The target was the anti-anti-sigma factor from Micromonospora.

Target sequence: MLSPLLTIEVDRLDAGSARLRLAGELDFDTAPELVEAAADLRRDGHQELWLDFAGVTLCDSSGLSALVVIHRSGTGGVHVTGMNPQVRQLLDRTGLAELLPAPPRSAATDARDVG

Starting minibinder sequence: NEDIIRFFAIMYALQRNFRKGDFEGLRIALEKLREFIRDYGSEEAEEELEKLFEFAEEMENGEFTEEEEEARKEEYADNYHKLERIIFEILDNQ

Folding the sequences together gives this model.
């Protein structure tokens, strides 16, 4: 009541991209809100997503699961900014850092050499 | 890498179906987790997974008061976190 567990502020930057500014805790109880917000934006055509983690005070394995689902669910990139060192370390230890903060290019274009 | 991504995706499906009260969906996601765990041959992980299956089947087939349902959900959450720890340890040792 005095402080919501997670707030998500949406800024539609242009026809194909949006920014989600997060504040609070990203965990089992709140992760679905992020996944649904991202899915709604992508359904509306905003395939390129910028997730601003500057206000995220806690992120656990449920939060990482949400990022993985968002990363896999669309055609555009997912760009995570503002991670604190503990969240960055969690991504590094789990092996997700290489997949989530990277833009969705280069390796995919190499695969297109066949076509 | 692909295993860790697949693991997190399966675990999210468990979380979503549990929250929605979609126990048929939960059982389906648990089957994918069983397939994932089978590749590592961990008897401990398989035993803990079966407790989660029992929950899904009981909730799918039973009628419970709100109090009984909440008690079962708390037990599921404890078992879920224990299984998660076991799987993280397995993946860490790869």
């Amino acid at each position: 009541m005095l402080s919501p567990l997670l707030t998500i502020e949406v800024d539609r930057l242009d026809a194909g991209s949006a920014r989600l500014r997060l504040a609070g805790e990203l965990d089992f109880d709140t992760a679905p809100e992020l996944v649904e917000a991202a899915a709604d934006l992508r359904r509306d055509g905003h395939q390129e997503l910028w997730l601003d983690f500057a206000g995220v005070t806690l992120c656990d394995s449920s939060g990482l699961s949400a990022l993985v689902v968002i990363h896999r669910s669309g055609t555009g990139g997912v760009h995570v900014t503002g991670m604190n060192p503990q969240v960055r370390q969690l991504l590094d230890r789990t092996g997700l850092a290489e997949l989530l903060p990277a833009p969705p290019r280069s390796a995919a274009t190499d695969a297109r050499d066949v076509g | 890498n692909e295993d860790i991504i697949r693991f997190f995706a399966i675990m999210y499906a468990l979380q979503r179906n549990f929250r929605k009260g979609d126990f048929e969906g939960l059982r389906i996601a648990l089957e994918k987790l069983r397939e994932f765990i089978r590749d590592y041959g961990s008897e401990e992980a398989e035993e803990e997974l079966e407790k989660l299956f029992e929950f899904a089947e009981e909730m799918e087939n039973g009628e419970f008061t709100e109090e009984e349902e909440e008690a079962r959900k708390e037990e599921y959450a404890d078992n879920y976190h224990k299984l998660e720890r076991i799987i993280f340890e397995i993946l860490d040792n790869q």

All structures and binding outcomes described here came from computational prediction, and none was measured.

The first candidate, carrying the binder mutations R19H and A77V, was a better predicted binder than the starting design. On helix 1, H19 kept the arginine's hydrogen bond to the backbone of target F28 and its contact with P32, but exchanged a salt bridge with target D29 for packing against F28. On helix 4, V77 reached the same phenylalanine, as did binder Y80 and H81. Fuller burial of this ring plausibly helped, although neither mutation could be credited alone. Both were carried forward.

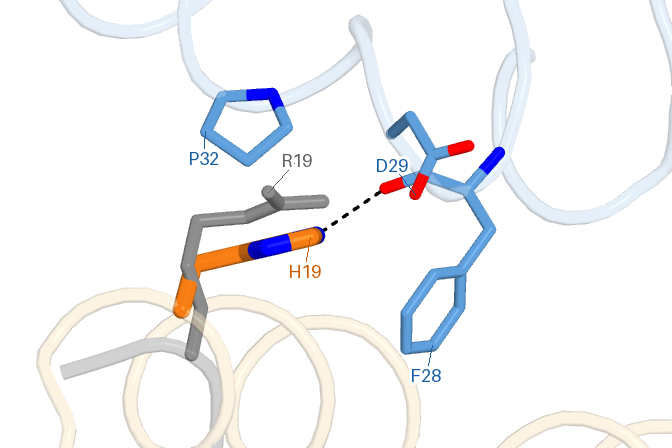
R19H, with the old side chain in gray, the new one in orange, and target F28, D29 and P32 in blue. The close-ups each come from a single predicted structure, whose polar contacts are dashed; a bond that most other predictions lack is treated as absent in the text.

Adding H19W and H81Y was computed to be strongly unfavorable. W19 lost the histidine's contacts with target F28 and P32 and only grazed D29, while Y81 left F28 to pack and hydrogen bond with target D60 and S62. Binder V77 also lost contact with F28. The new polar contacts apparently could not make up for dismantling the cluster around that ring, and the pair was discarded.

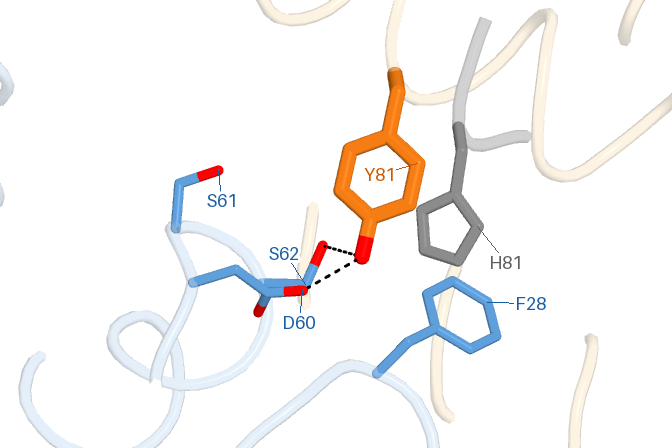
H81Y beside target F28, D60, S61 and S62.

F8R gave a poorer predicted binder and was not kept. From helix 1, F8 had lain against target S61, L64, S65, V68, T94 and L96, whereas arginine retained only S65 and V68. Its charged tip was probably ill suited to a patch lined partly by leucine and valine.

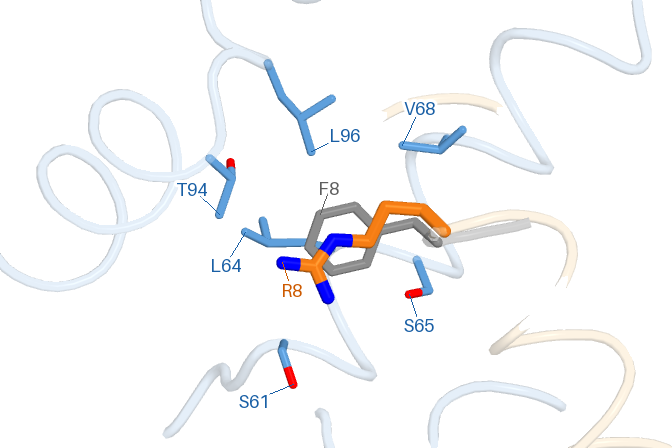
F8R with target S61, L64, S65, V68, T94 and L96.

On helix 4, F88Y was computed to be unfavorable. The ring still rested on target T94, and the added hydroxyl formed a hydrogen bond to the backbone of target R93. Elsewhere, however, binder Q15 lost its packing on target S62 and its hydrogen bond to S65, suggesting that the local gain came with a shift in the overall fit. F88 was retained.

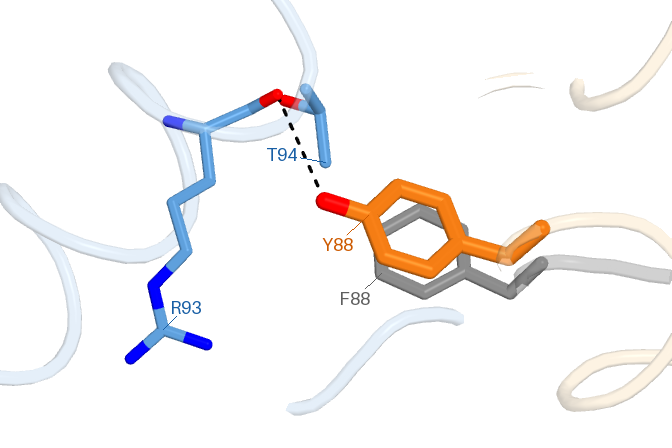
F88Y next to target R93 and T94.

The F8Q candidate was a far poorer predicted binder and was rejected. It could not be placed reliably on the target, so its contacts were unknown. A polar amide was presumably a weak substitute for the ring that had covered target L64, V68 and L96.

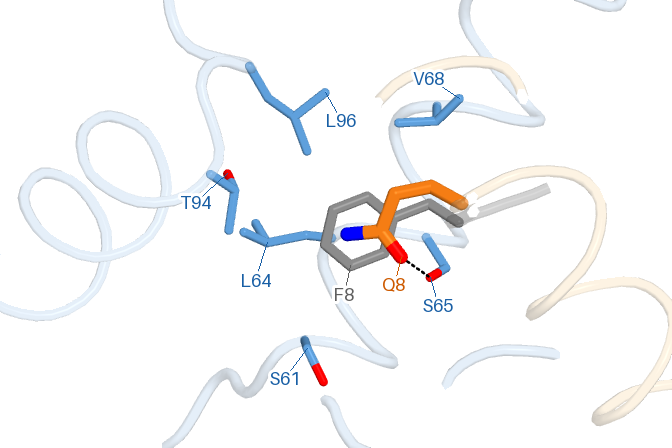
F8Q and the target residues S61, L64, S65, V68, T94 and L96.

N1Y, at the binder's amino terminus, was computed to be highly unfavorable and was dropped. N1 had only brushed target G95, yet with tyrosine no dependable binding arrangement emerged. A bulky ring may have been hard to accommodate, but so marginal a contact did not explain the size of the loss.

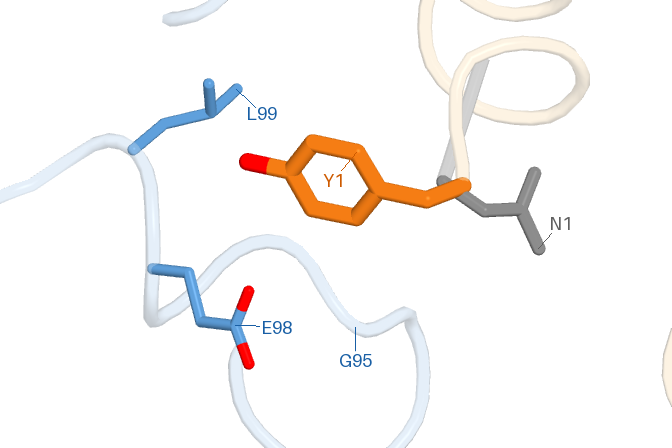
N1Y near target G95, E98 and L99.

At the same position, N1S produced a better predicted binder. Serine made no persistent contact with the target, although binder Q15 gained a hydrogen bond to the backbone of target S62, and binder H19 gained packing on target D29. The benefit therefore seemed indirect, perhaps reflecting how a small residue let the start of helix 1 settle. This candidate became the best design so far.

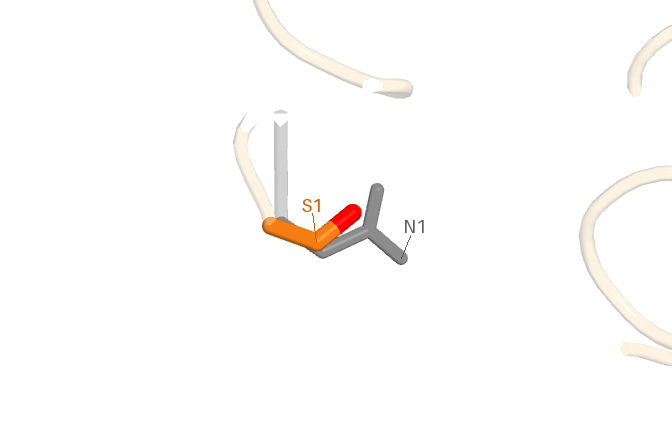
N1S, with no target residue close enough to be drawn.

I5M, on helix 1, was computed to be unfavorable. Isoleucine had packed against target R72 and L99, and methionine exchanged these for L96. Binder Q15 also lost its contacts with target S62 and S65. The longer, unbranched chain may have seated the helix differently, at a cost that gains elsewhere, including a salt bridge from binder D92 to target R93, did not offset. I5 stayed.

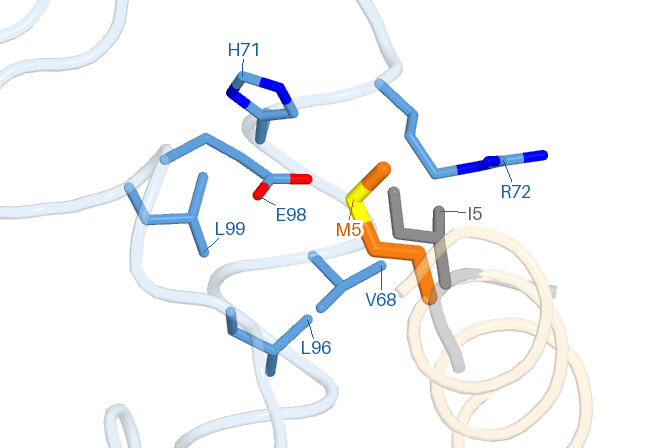
I5M among target V68, H71, R72, L96, E98 and L99.

With F8K, the design became a much poorer predicted binder, and the mutation was set aside. No trustworthy model of the complex was obtained. As with arginine, the likely difficulty was a charge placed where phenylalanine had shielded nonpolar target side chains.

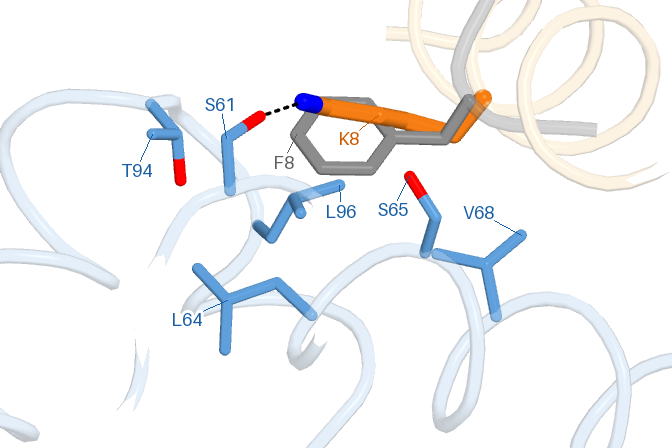
F8K shown with target S61, L64, S65, V68, T94 and L96.

F8Y was computed to be strongly unfavorable, although it added only a hydroxyl. Tyrosine still met target S61, S65, V68 and L96 but lost L64 and T94, and binder Q15 again parted from target S62 and S65. The site appeared to tolerate a polar tip badly even on an aromatic ring, and F8 remained in place.

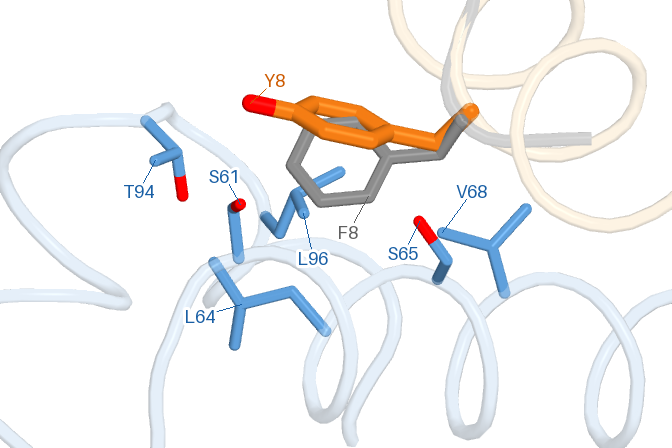
F8Y alongside target S61, L64, S65, V68, T94 and L96.

Further along helix 1, Q15I yielded a far better predicted binder. Isoleucine gave up the glutamine's hydrogen bonds to target S65 and the S62 backbone, preserved its packing on target F28 and S62, and added P32. Binder Y12 also reached target A31, and the backbone of binder F8 now hydrogen bonded to S65. A branched hydrocarbon seemed to suit the surface beside a phenylalanine and a proline better than an amide, whose hydrogen bonds must repay the cost of leaving water. Q15I was carried forward.

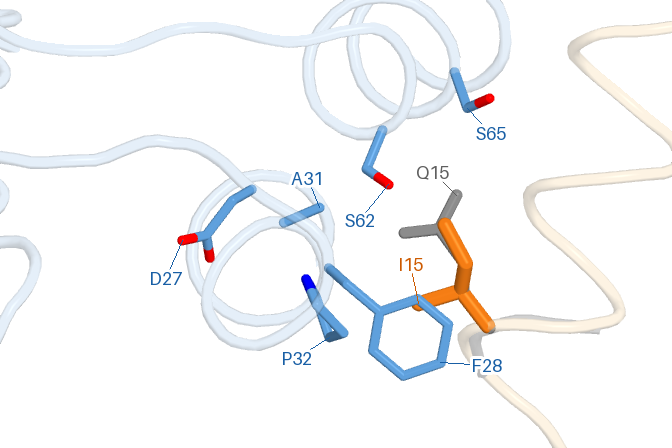
Q15I with target D27, F28, A31, P32, S62 and S65.

D92P left predicted binding essentially unchanged and was not adopted. It removed a salt bridge with target R93, and proline made no lasting contact in its place. The ion pair probably contributed little, and a position so near the end of helix 4 may have limited any disruption from proline.

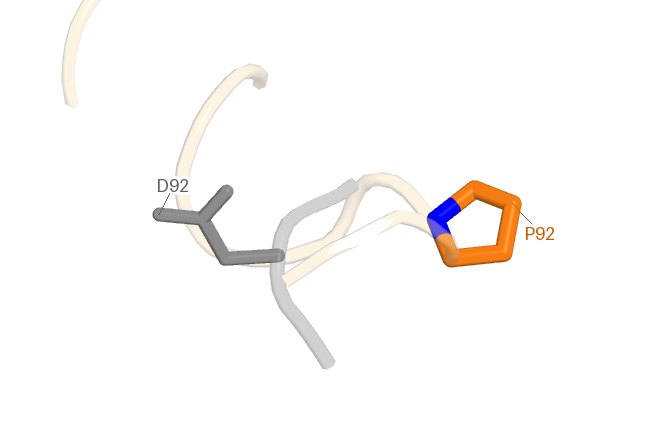
D92P, with the old binder laid onto the new pose and no target residue near enough to be drawn.

The combination of F8K and V77Y was computed to be highly unfavorable, and neither was kept. F8 had covered the patch around target L64 and V68, and V77 had touched target F28, but the new candidate had no reliable placement. Lysine had already caused a similar loss alone, so the effect of V77Y could not be judged.

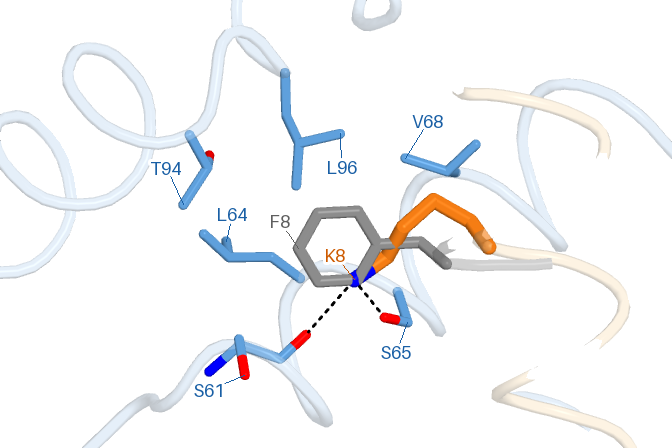
F8K in relation to target S61, L64, S65, V68, T94 and L96.

A candidate bearing I5V, Y80L and F88Y was a far poorer predicted binder and was discarded. V5 still contacted target R72 and L99, and L80 still contacted target F28, while Y88 shifted from target T94 to S61. The hydrogen bond between the binder F8 backbone and target S65 disappeared. Smaller side chains at positions 5 and 80 may have compounded the penalty seen earlier for F88Y, but these modest contact changes did not fully explain the result.

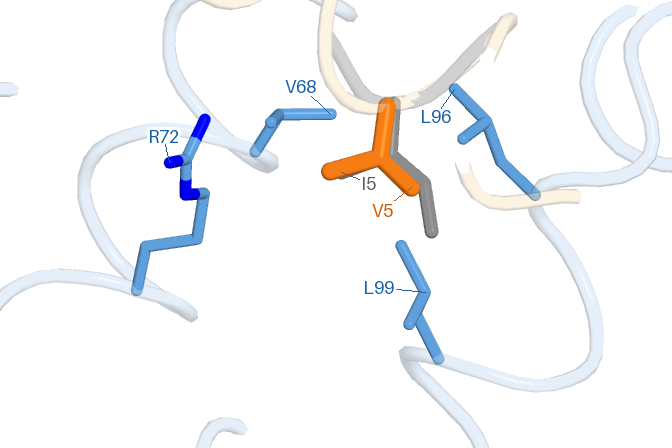
I5V beside target V68, R72, L96 and L99.

H81M was computed to be about neutral. Methionine lay against target F28 as histidine had, which suggested that this helix 4 position supplied packing surface without needing the imidazole ring. The best design so far kept H81.

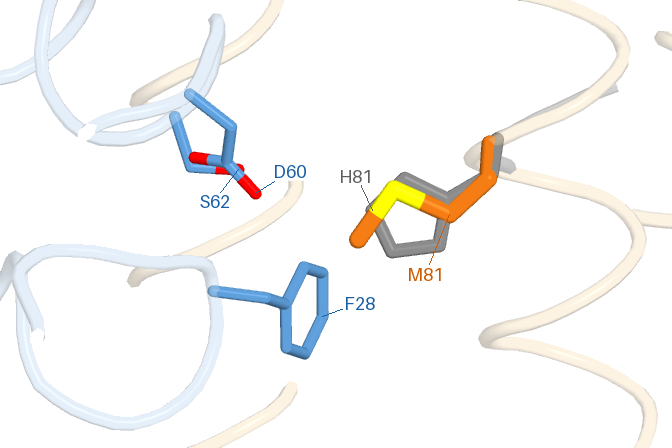
H81M near target F28, D60 and S62.

Together, Y76F and D92G made no appreciable difference to predicted binding and were not taken up. Either ring at position 76 only skimmed target F28, so the hydroxyl appeared unimportant. Glycine removed the salt bridge to target R93, again suggesting that it was dispensable.

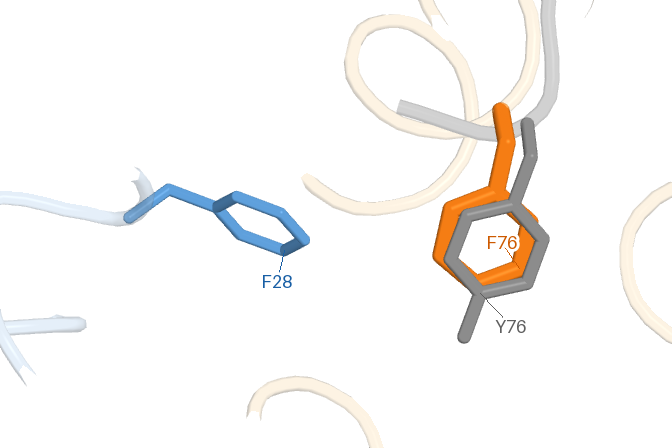
Y76F with target F28.

F18V resulted in a poorer predicted binder. The helix 1 phenylalanine had packed against target F28, which valine scarcely reached. Binder H81 also lost contact with that ring, although binder Y76 gained it. Position 18 seemed to need a large side chain to help enclose F28, and F18 was retained.

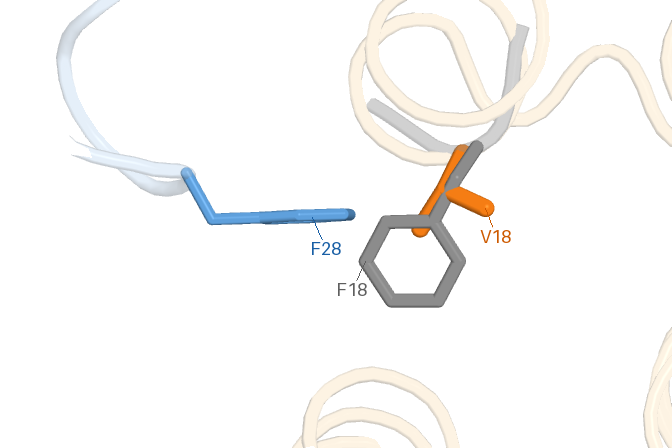
F18V next to target F28.

R6E, F8L and A13P, all in helix 1, were jointly computed to be favorable. R6 had made only glancing contact with the like-charged target R72, whereas E6 formed a salt bridge with it. L8 retained packing on target S61, L64, S65 and V68, along with the backbone hydrogen bond to S65, but no longer reached T94 or L96. P13 had no consistent target contact, like the alanine before it.

Nearby contacts also changed. Binder S1 formed a backbone-to-backbone hydrogen bond with target T94 and binder I5 gained target V68 and L96, while binder I4 and F88 lost L96 and T94, respectively. Charge complementarity and a still nonpolar position 8 offered a plausible explanation, but no mutation was tested alone. All three were carried forward.

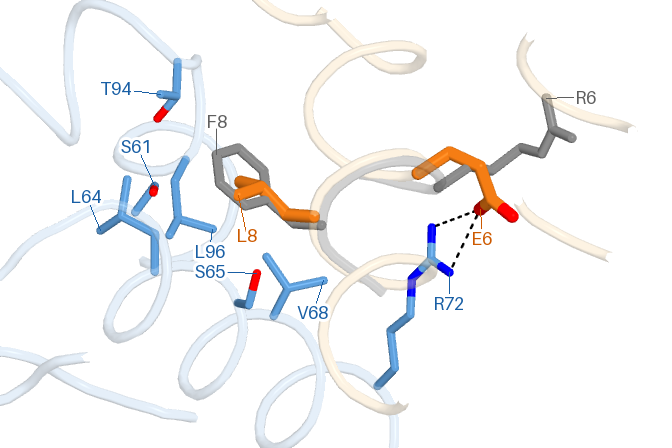
F8L and R6E with target S61, L64, S65, V68, R72, T94 and L96.

The F18Y candidate was about as good a predicted binder as the best design so far, which kept F18. Tyrosine preserved the packing on target F28, consistent with the ring mattering here and the hydroxyl being tolerated.

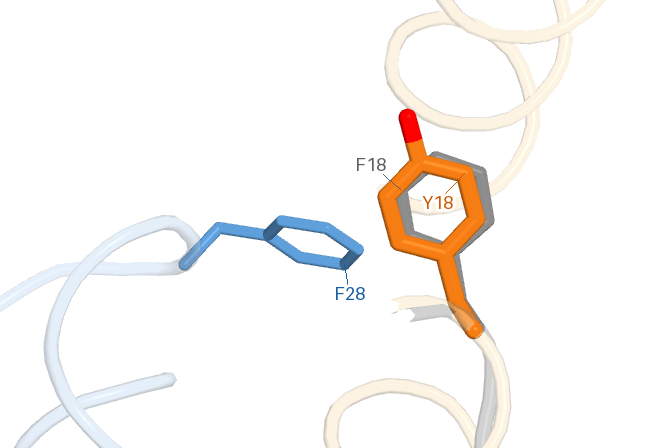
F18Y beside target F28.

The best design overall combined N1S, R6E, F8L, A13P, Q15I, H19 in place of R19, and A77V. It was a far better predicted binder than the starting design, and its interface was modelled with confidence.

Final sequence: SEDIIEFLAIMYPLIRNFHKGDFEGLRIALEKLREFIRDYGSEEAEEELEKLFEFAEEMENGEFTEEEEEARKEEYVDNYHKLERIIFEILDNQ

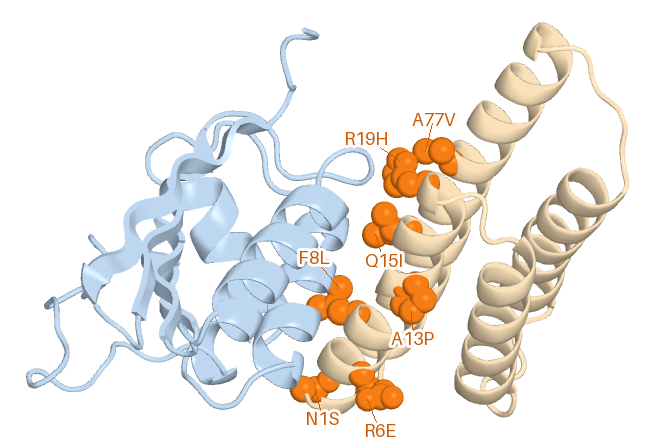
The whole final complex, with the target in pale blue, the binder in pale orange, and side chains that differ from the start as orange spheres.

Taken together, the predictions favored a binder that laid a largely nonpolar face of helix 1 along the target helix running through S61 to R72, while enclosing target F28 between helices 1 and 4. Along that face, they favored isoleucine at binder position 5 and a nonpolar residue at position 8, either phenylalanine or, with its accompanying mutations, leucine. Binder Y12, which was never varied, spanned target A31, P32, V35, S65 and V69. Isoleucine at position 15, against target F28, P32 and S62, gave the clearest gain from a single mutation.

Around target F28, the favored binder had an aromatic ring at position 18, histidine at 19 together with valine at 77, and further packing from Y80 and from histidine or methionine at 81. At the other end of the interface, it had a small serine at position 1 and, as part of a combined change, glutamate at 6 opposite target R72. The predictions were indifferent to the salt bridge from binder position 92. They disfavored charged or polar groups at position 8, tyrosine at 1 or 88, methionine at 5, valine at 18, and the pairing of bulkier rings at 19 and 81.